# Designing a minibinder against a Serratia N-acetyltransferase

The target was an N-acetyltransferase from Serratia, or possibly one domain of it.

Target sequence: MAVSIEETAVTDTGFAALVTALDDYQQPLYPAASCYSVSVEEMTSSETCAFVAKSAGDYAGCGCLYISEGKIAEIKRMYVDPRFRGQGIAYRLIEVIEQKAQSLGYGELYLETGVNQPEAISLYRKTGYRQTTRFGNYPPDPLSIYMMKRLKGQA

Starting binder: RRRRRYSLRDFLRRVRRLLRRGEEYNEENVLMSLFGQAEDFDLESDEERRLVAEYRRLFRAWNDDEDDEDVLAELRAEFRRLLALVQ

Predicted complex (target, then binder):
Amino acid sequence: MAVSIEETAVTDTGFAALVTALDDYQQPLYPAASCYSVSVEEMTSSETCAFVAKSAGDYAGCGCLYISEGKIAEIKRMYVDPRFRGQGIAYRLIEVIEQKAQSLGYGELYLETGVNQPEAISLYRKTGYRQTTRFGNYPPDPLSIYMMKRLKGQA
Amino acid sequence: RRRRRYSLRDFLRRVRRLLRRGEEYNEENVLMSLFGQAEDFDLESDEERRLVAEYRRLFRAWNDDEDDEDVLAELRAEFRRLLALVQ
Repeated sequence: MAVSIEETAVTDTGFAALVTALDDYQQPLYPAASCYSVSVEEMTSSETCAFVAKSAGDYAGCGCLYISEGKIAEIKRMYVDPRFRGQGIAYRLIEVIEQKAQSLGYGELYLETGVNQPEAISLYRKTGYRQTTRFGNYPPDPLSIYMMKRLKGQA
Repeated sequence: RRRRRYSLRDFLRRVRRLLRRGEEYNEENVLMSLFGQAEDFDLESDEERRLVAEYRRLFRAWNDDEDDEDVLAELRAEFRRLLALVQ
């Protein structure tokens, strides 16, 4: 079945629903102080590019490219609805986000994830992300894992 | 890059609590977390500096070759030495 990836507004209702599902998924995994979610306001006021995956008209997944104050390019808000897992949707979203970061001139793409998300860690490693040191304004947190990939070609 | 100091022992106590909860935490993921913050610790003794330096060396070697079981075994042993600082 064909899956399309579309850039969307951070205020898109389908994107918002997926972000809510992600928050519900993450809430029992970490204490609130270790949840480093970005708000809609933060995404709106920053250089954020939001993406959704659709399958047969259904919102199947989301992710965004978030550019922080220090001009650090970061993947945020990655989520695939469990009903659509196993179809390579997360790979497709990562690829599109990387392409967007490259088009904006970024040579590195970062992320933070948690020790309780082994599937996310595995996914990022399989797509070429490797452990790096803490970046940006993240506080030290033993629940946090930081990864980075050098993006190919800036032509 | 601006760095904030963080007590190695306080961090290790938090890690030890996570490991006691055990069922939802993968040891390799905790190793990755410790590495991510190893440059930011306030290291107060020669023992702490030596252990963190060796941990970082082993982690980089393992991160370069994920299939090296001998390096992973050494990394786990070093991790346990770090945890022993707070028992």

Nothing was measured in the lab: every structure was predicted, and every effect was judged from the computed interface.

## Around the target's Pro142 and Val115

The first candidate, Arg14→Met, probably left the binder holding the target about as tightly as the starting design did. In the binder's first helix, Arg14 had formed a salt bridge with target Asp141 and rested against Pro142. Methionine kept only the proline contact, which suggested that the charge pair contributed little. The start remained the running best.

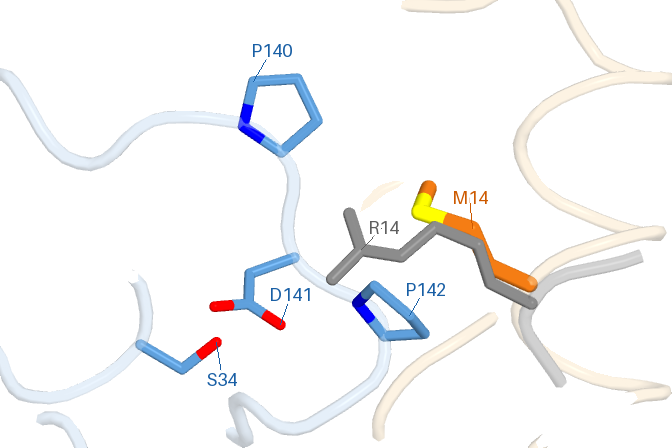
Arg14→Met near target Pro140, Asp141 and Pro142, with the old side chain in gray, the new one in orange and target residues in blue. Here and below, any dashes link polar atoms that lie close in one sampled model; the discussion ignores those that don't recur across predictions.

Leu18→Ile + Ser33→Ile had no appreciable predicted effect and was set aside. Ile18 covered target Pro142 and Leu143 as leucine had. In the binder's second helix, Ile33 traded serine's hydrogen bonds to the backbone of target Pro142 and Ser144 for nonpolar contact with Val115 and Pro142. The new packing may have offset the lost bonds.

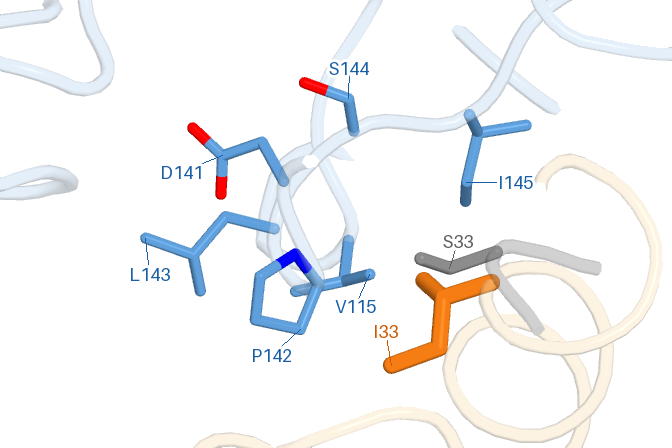
Ser33→Ile beside target Val115 and the stretch from Asp141 to Ile145.

Asn29→Thr + Glu66→Lys was computed to be roughly equivalent to the running best and was not kept. Thr29, in the second helix, still touched target Val115 and Ile145 but lost Ile121 and the hydrogen bond to Val115's backbone. In a binder loop, Lys66 gave up salt bridges with target Arg125 and Arg130 and put a positive charge near Arg125. These polar links seemed dispensable, although binder Phe11's new contacts with target Pro140 and Asp141 may have compensated.

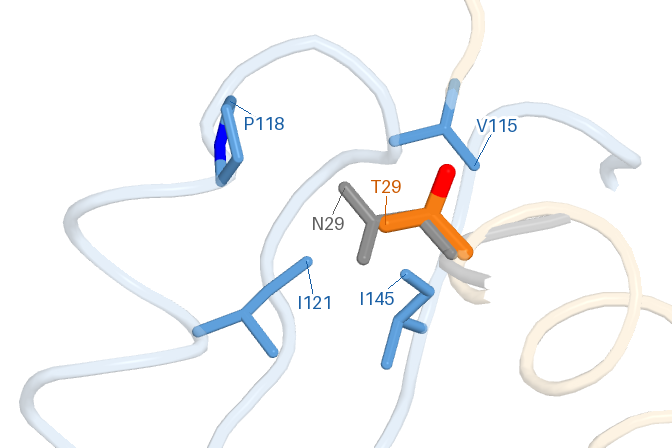
Asn29→Thr with target Val115, Pro118, Ile121 and Ile145.

Computationally, the binder carrying Arg1→His + Val15→Arg bound less well than the running best and was discarded. Arg1, at the binder's tip, had made no lasting contact, while Val15 in the first helix had grazed target Pro142. No reliable bound structure emerged, so it was only an inference that a charged side chain suited the nonpolar proline ring poorly.

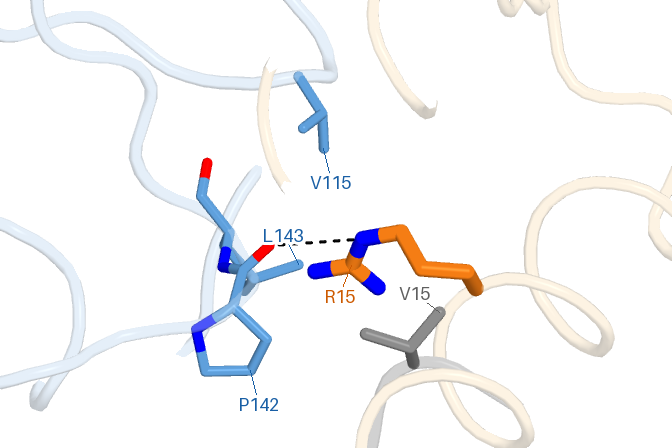
Val15→Arg near target Val115, Pro142 and Leu143.

With Phe11→Val + Leu18→Lys, interaction with the target was predicted to be disfavored, and the pair was dropped. Both original residues had lain against target Pro142, and Leu18 also against Leu143. Shrinking one and charging the other plausibly weakened a hydrophobic patch, but the complex was too uncertain to show new contacts.

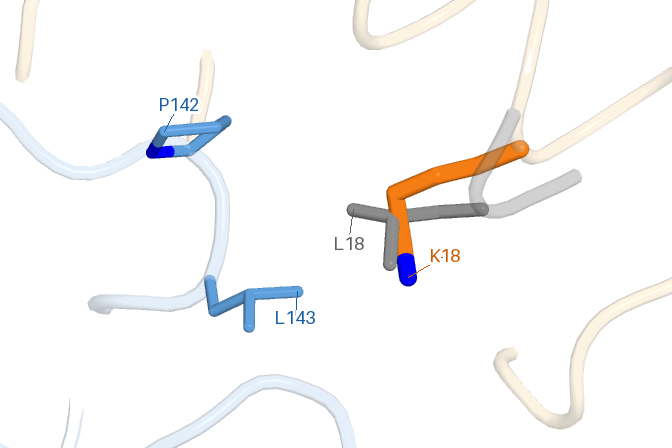
Leu18→Lys beside target Pro142 and Leu143.

## The second helix and the target's strands

After Asn29→Ala + Gln37→His, predicted affinity rose sharply, and this candidate became the running best. Ala29 retained only its contact with target Val115. His37 preserved glutamine's contact with target Pro140 and its hydrogen bond to the Asp141 backbone, then added packing against Asp141 and Tyr146 and a hydrogen bond to Tyr146. Binder Phe11 also reached target Asp141. A flat ring that can both pack and hydrogen-bond offered an attractive explanation, though the two replacements were not separated.

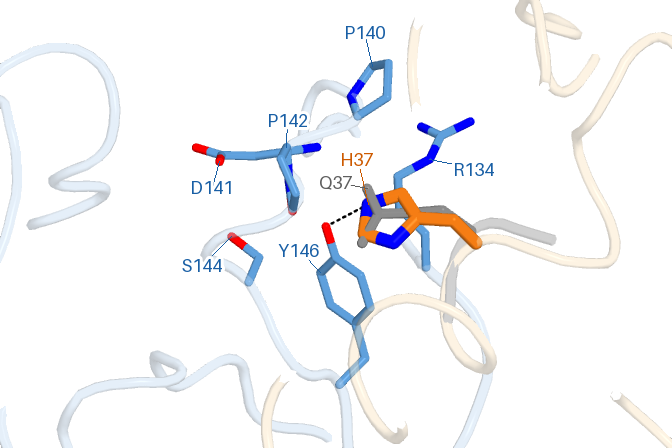
Gln37→His among target Arg134, Pro140, Asp141, Pro142, Ser144 and Tyr146.

Phe59→Ile + Asp64→Glu, both in the third helix, probably loosened binding and was not retained. Phe59 had lain against target Gln131, which the shorter isoleucine hardly reached, and position 64 had no stable contact either way. Binder Met32 also lost its backbone hydrogen bond to target Gln131. New contacts nearby, including binder Asn63 with that glutamine, apparently did not make up the difference.

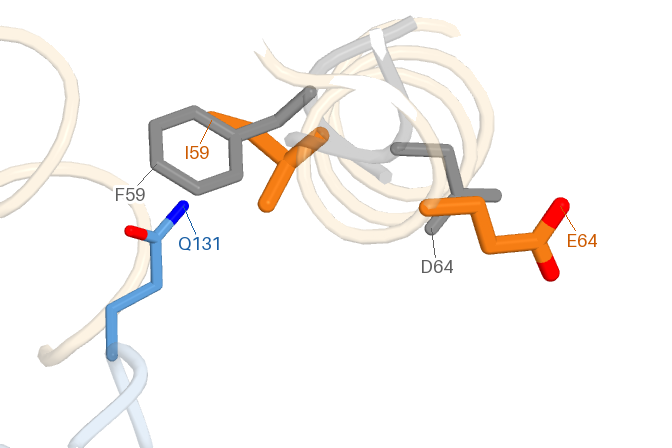
Phe59→Ile + Asp64→Glu, shown with target Gln131.

Tyr6→Val + Leu8→Phe + His37→Asn was predicted to be unfavorable and was dropped. Val6, in the binder's opening loop, still touched target Pro140, and position 8 stayed out of steady contact. Asn37 kept the bond to the target's Asp141 backbone but lost the ring's packing and the Tyr146 bond, making it a likely contributor. Binder Tyr25 also came away from target Val115, Asn116 and Leu143.

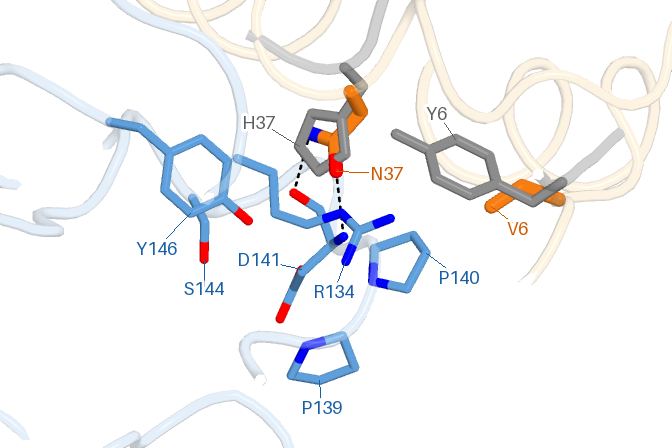
His37→Asn and Tyr6→Val near target Arg134, Pro140, Asp141 and Tyr146.

Leu18→Trp + His37→Met + Asn63→Met was computed to be far worse than the running best, which stood. Met37 lay against target Arg134 and Pro140 but made none of histidine's hydrogen bonds. The bulky Trp18 touched target Val115 and Leu143 while leaving Pro142, and binder Tyr25 again lost its contacts. Met63, like asparagine, only skimmed the target. Either lost bonding at 37 or crowding at 18 could have been responsible.

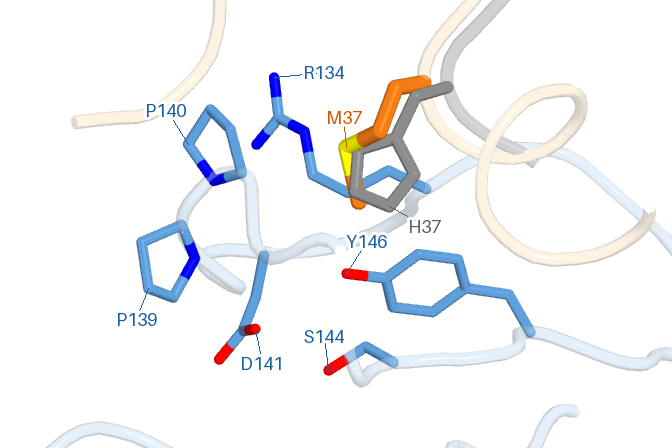
His37→Met with target Arg134, Pro140, Asp141, Ser144 and Tyr146.

## Along the target's Gln131–Arg134 loop

In the model, the binder carrying Phe35→Tyr + Asp40→Glu bound comparably to the running best and was not adopted. Both replacements preserved the existing chemistry: the ring at 35, in the second helix, still met target Gln131, and the acid in the following loop still paired with target Arg134.

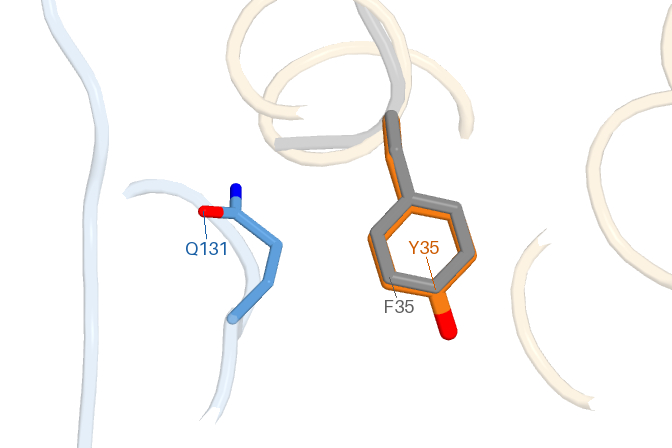
Phe35→Tyr beside target Gln131.

Arg4→Glu left the predicted interaction essentially unaffected and was also passed over. This residue in the binder's opening loop went from brushing target Arg134 to hydrogen-bonding with it through its own backbone. Any residue can offer such a bond, and the new negative charge formed no salt bridge.

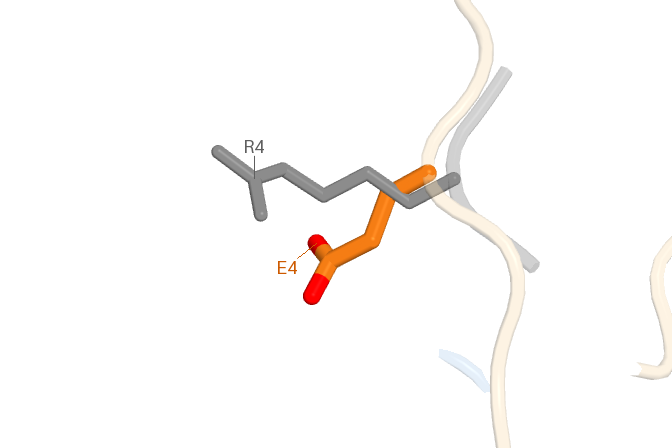
Arg4→Glu, with no target residue near enough to be drawn.

Following Arg2→Pro + Tyr6→Val + Met32→Ala, computed affinity increased, and all three were carried forward. Position 2 still had no steady contact, and Val6 kept target Pro140. In the second helix, Ala32 retained target Gln131 and Ile145 while giving up Ile121, Met147 and the backbone bond to Gln131. Binder Phe35 gained target Thr132 and Thr133, and binder Arg4 gained Pro140. A smaller residue at 32 may have let the helix settle differently, though no replacement was isolated. Val6's presence here also made it a less likely cause of the earlier decline with Asn37.

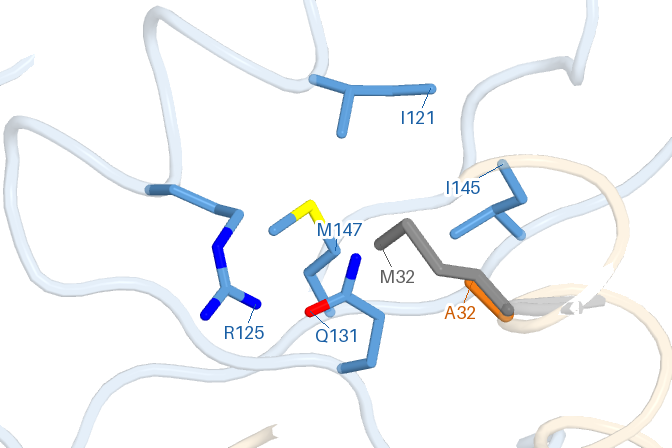
Met32→Ala facing target Ile121, Arg125, Gln131, Ile145 and Met147.

## The rim near the target's Val115 and Pro142

Val30→Ile probably left binding just as tight and was not kept. The extra carbon turned a glancing contact between the second helix and target Val115 into proper packing, but that added contact brought no evident benefit.

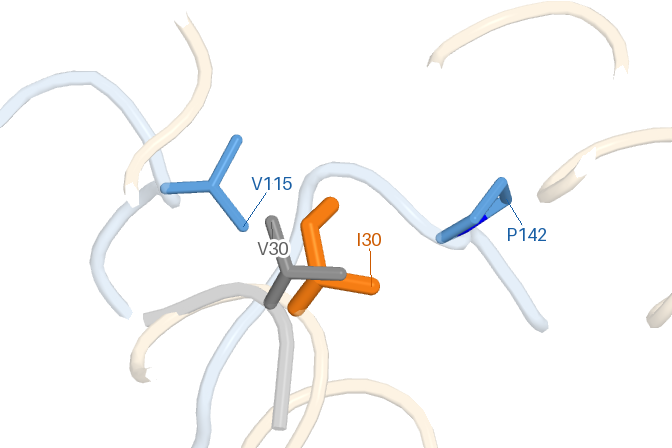
Val30→Ile near target Val115 and Pro142.

Val15→Tyr was predicted to be favorable and became the running best. Where valine had scarcely reached target Pro142, tyrosine packed against it, and binder Phe11 gained target Pro140. Aromatic faces pair well with proline rings, which could explain the gain despite lost contacts, including that of binder Leu18 with target Pro142. Here the credit belonged to a single replacement.

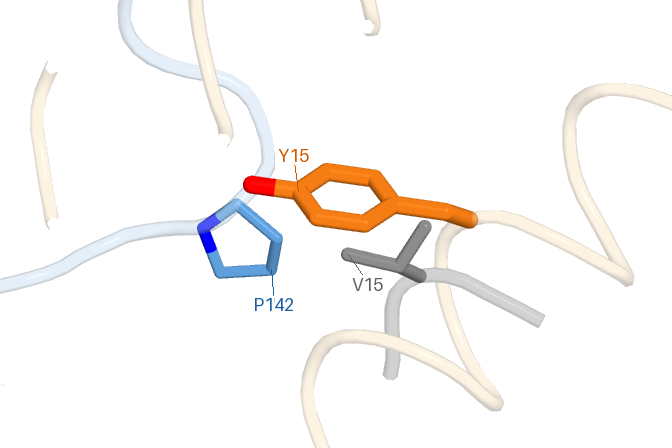
Val15→Tyr beside target Pro142.

## The third helix and the target's Arg125

Tyr15→Asp + Asn63→His was computed to be much worse than the running best and was rejected. The short, charged Asp15 hardly met target Pro142, and binder Phe11 lost target Pro140 and Asp141. Asn63 had by now become well engaged. Histidine kept its packing against target Arg130 and Gln131 and its bond to the Gln131 backbone, but lost the hydrogen bonds to Arg125 and Arg130. Losing the tyrosine plausibly mattered, although position 63 may have shared the cost.

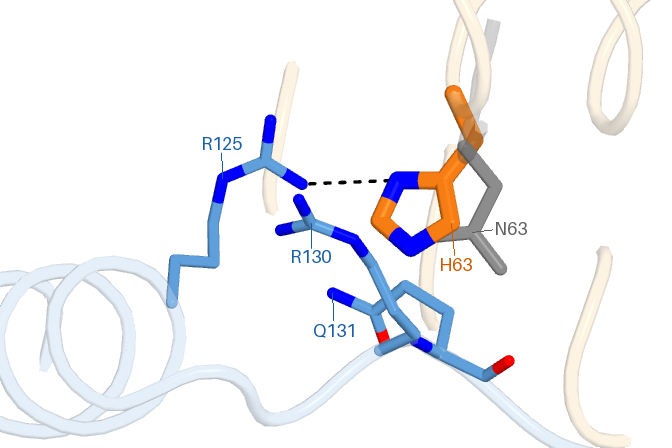
Asn63→His with target Arg125, Arg130 and Gln131.

Computationally, the binder carrying Asn26→Ile + Glu66→Pro bound more favorably than the running best, and both replacements were kept. Position 26, in the second helix, shifted from grazing target Pro118 to grazing Val115 and Asn116, while Pro66 lost the salt bridge to target Arg125. These direct contacts did not explain the gain. Elsewhere, binder Arg21 gained a hydrogen bond to target Asn116, and binder Tyr25 moved from target Val115 and Asn116 onto Pro118.

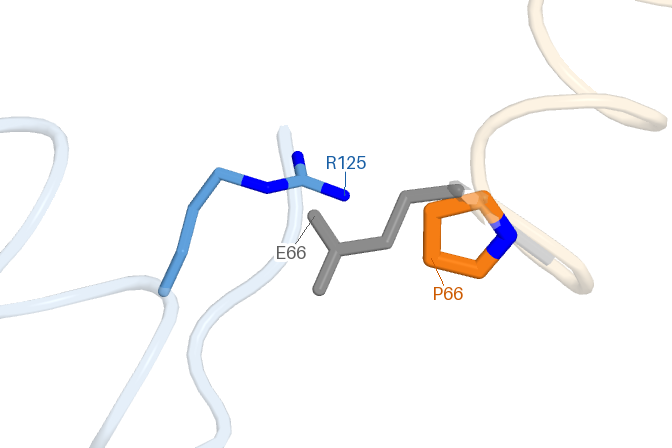
Glu66→Pro near target Arg125.

## The complete interface

That candidate was the overall best, with a confidently modelled interface and far better predicted binding than the start. It carried Arg2→Pro + Tyr6→Val + Val15→Tyr + Asn26→Ile + Asn29→Ala + Met32→Ala + Gln37→His + Glu66→Pro.

Final binder: RPRRRVSLRDFLRRYRRLLRRGEEYIEEAVLASLFGHAEDFDLESDEERRLVAEYRRLFRAWNDDPDDEDVLAELRAEFRRLLALVQ

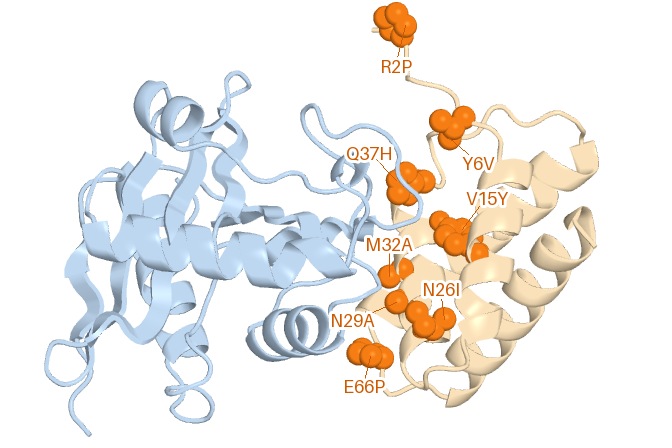
The final complex, with the target in pale blue, the binder in pale orange and side chains that differ from the start as orange spheres.

## What this target wants from a binder

The predictions favored covering the target's Pro140–Leu143 loop with aromatic and nonpolar side chains: binder Phe11, Leu18 and, most clearly, Tyr15. They also favored histidine at binder position 37, packing and hydrogen-bonding between target Asp141 and Tyr146. Small residues at binder positions 29 and 32 suited the surface around target Val115 and Ile145, while aromatic rings at 35 and 59 covered target Gln131. Binder Asn63 bonded to target Arg130 and Gln131, and an acid at binder position 40 paired with target Arg134, though that charge was never removed to test it.

Salt bridges from binder positions 14 and 66 appeared expendable. The predictions argued against charges at binder positions 15 and 18, tryptophan at 18, smaller side chains at 11 or 59, and exchanging His37 for asparagine or methionine or Asn63 for histidine or methionine. Each of those warnings came from combined replacements, so none was established on its own.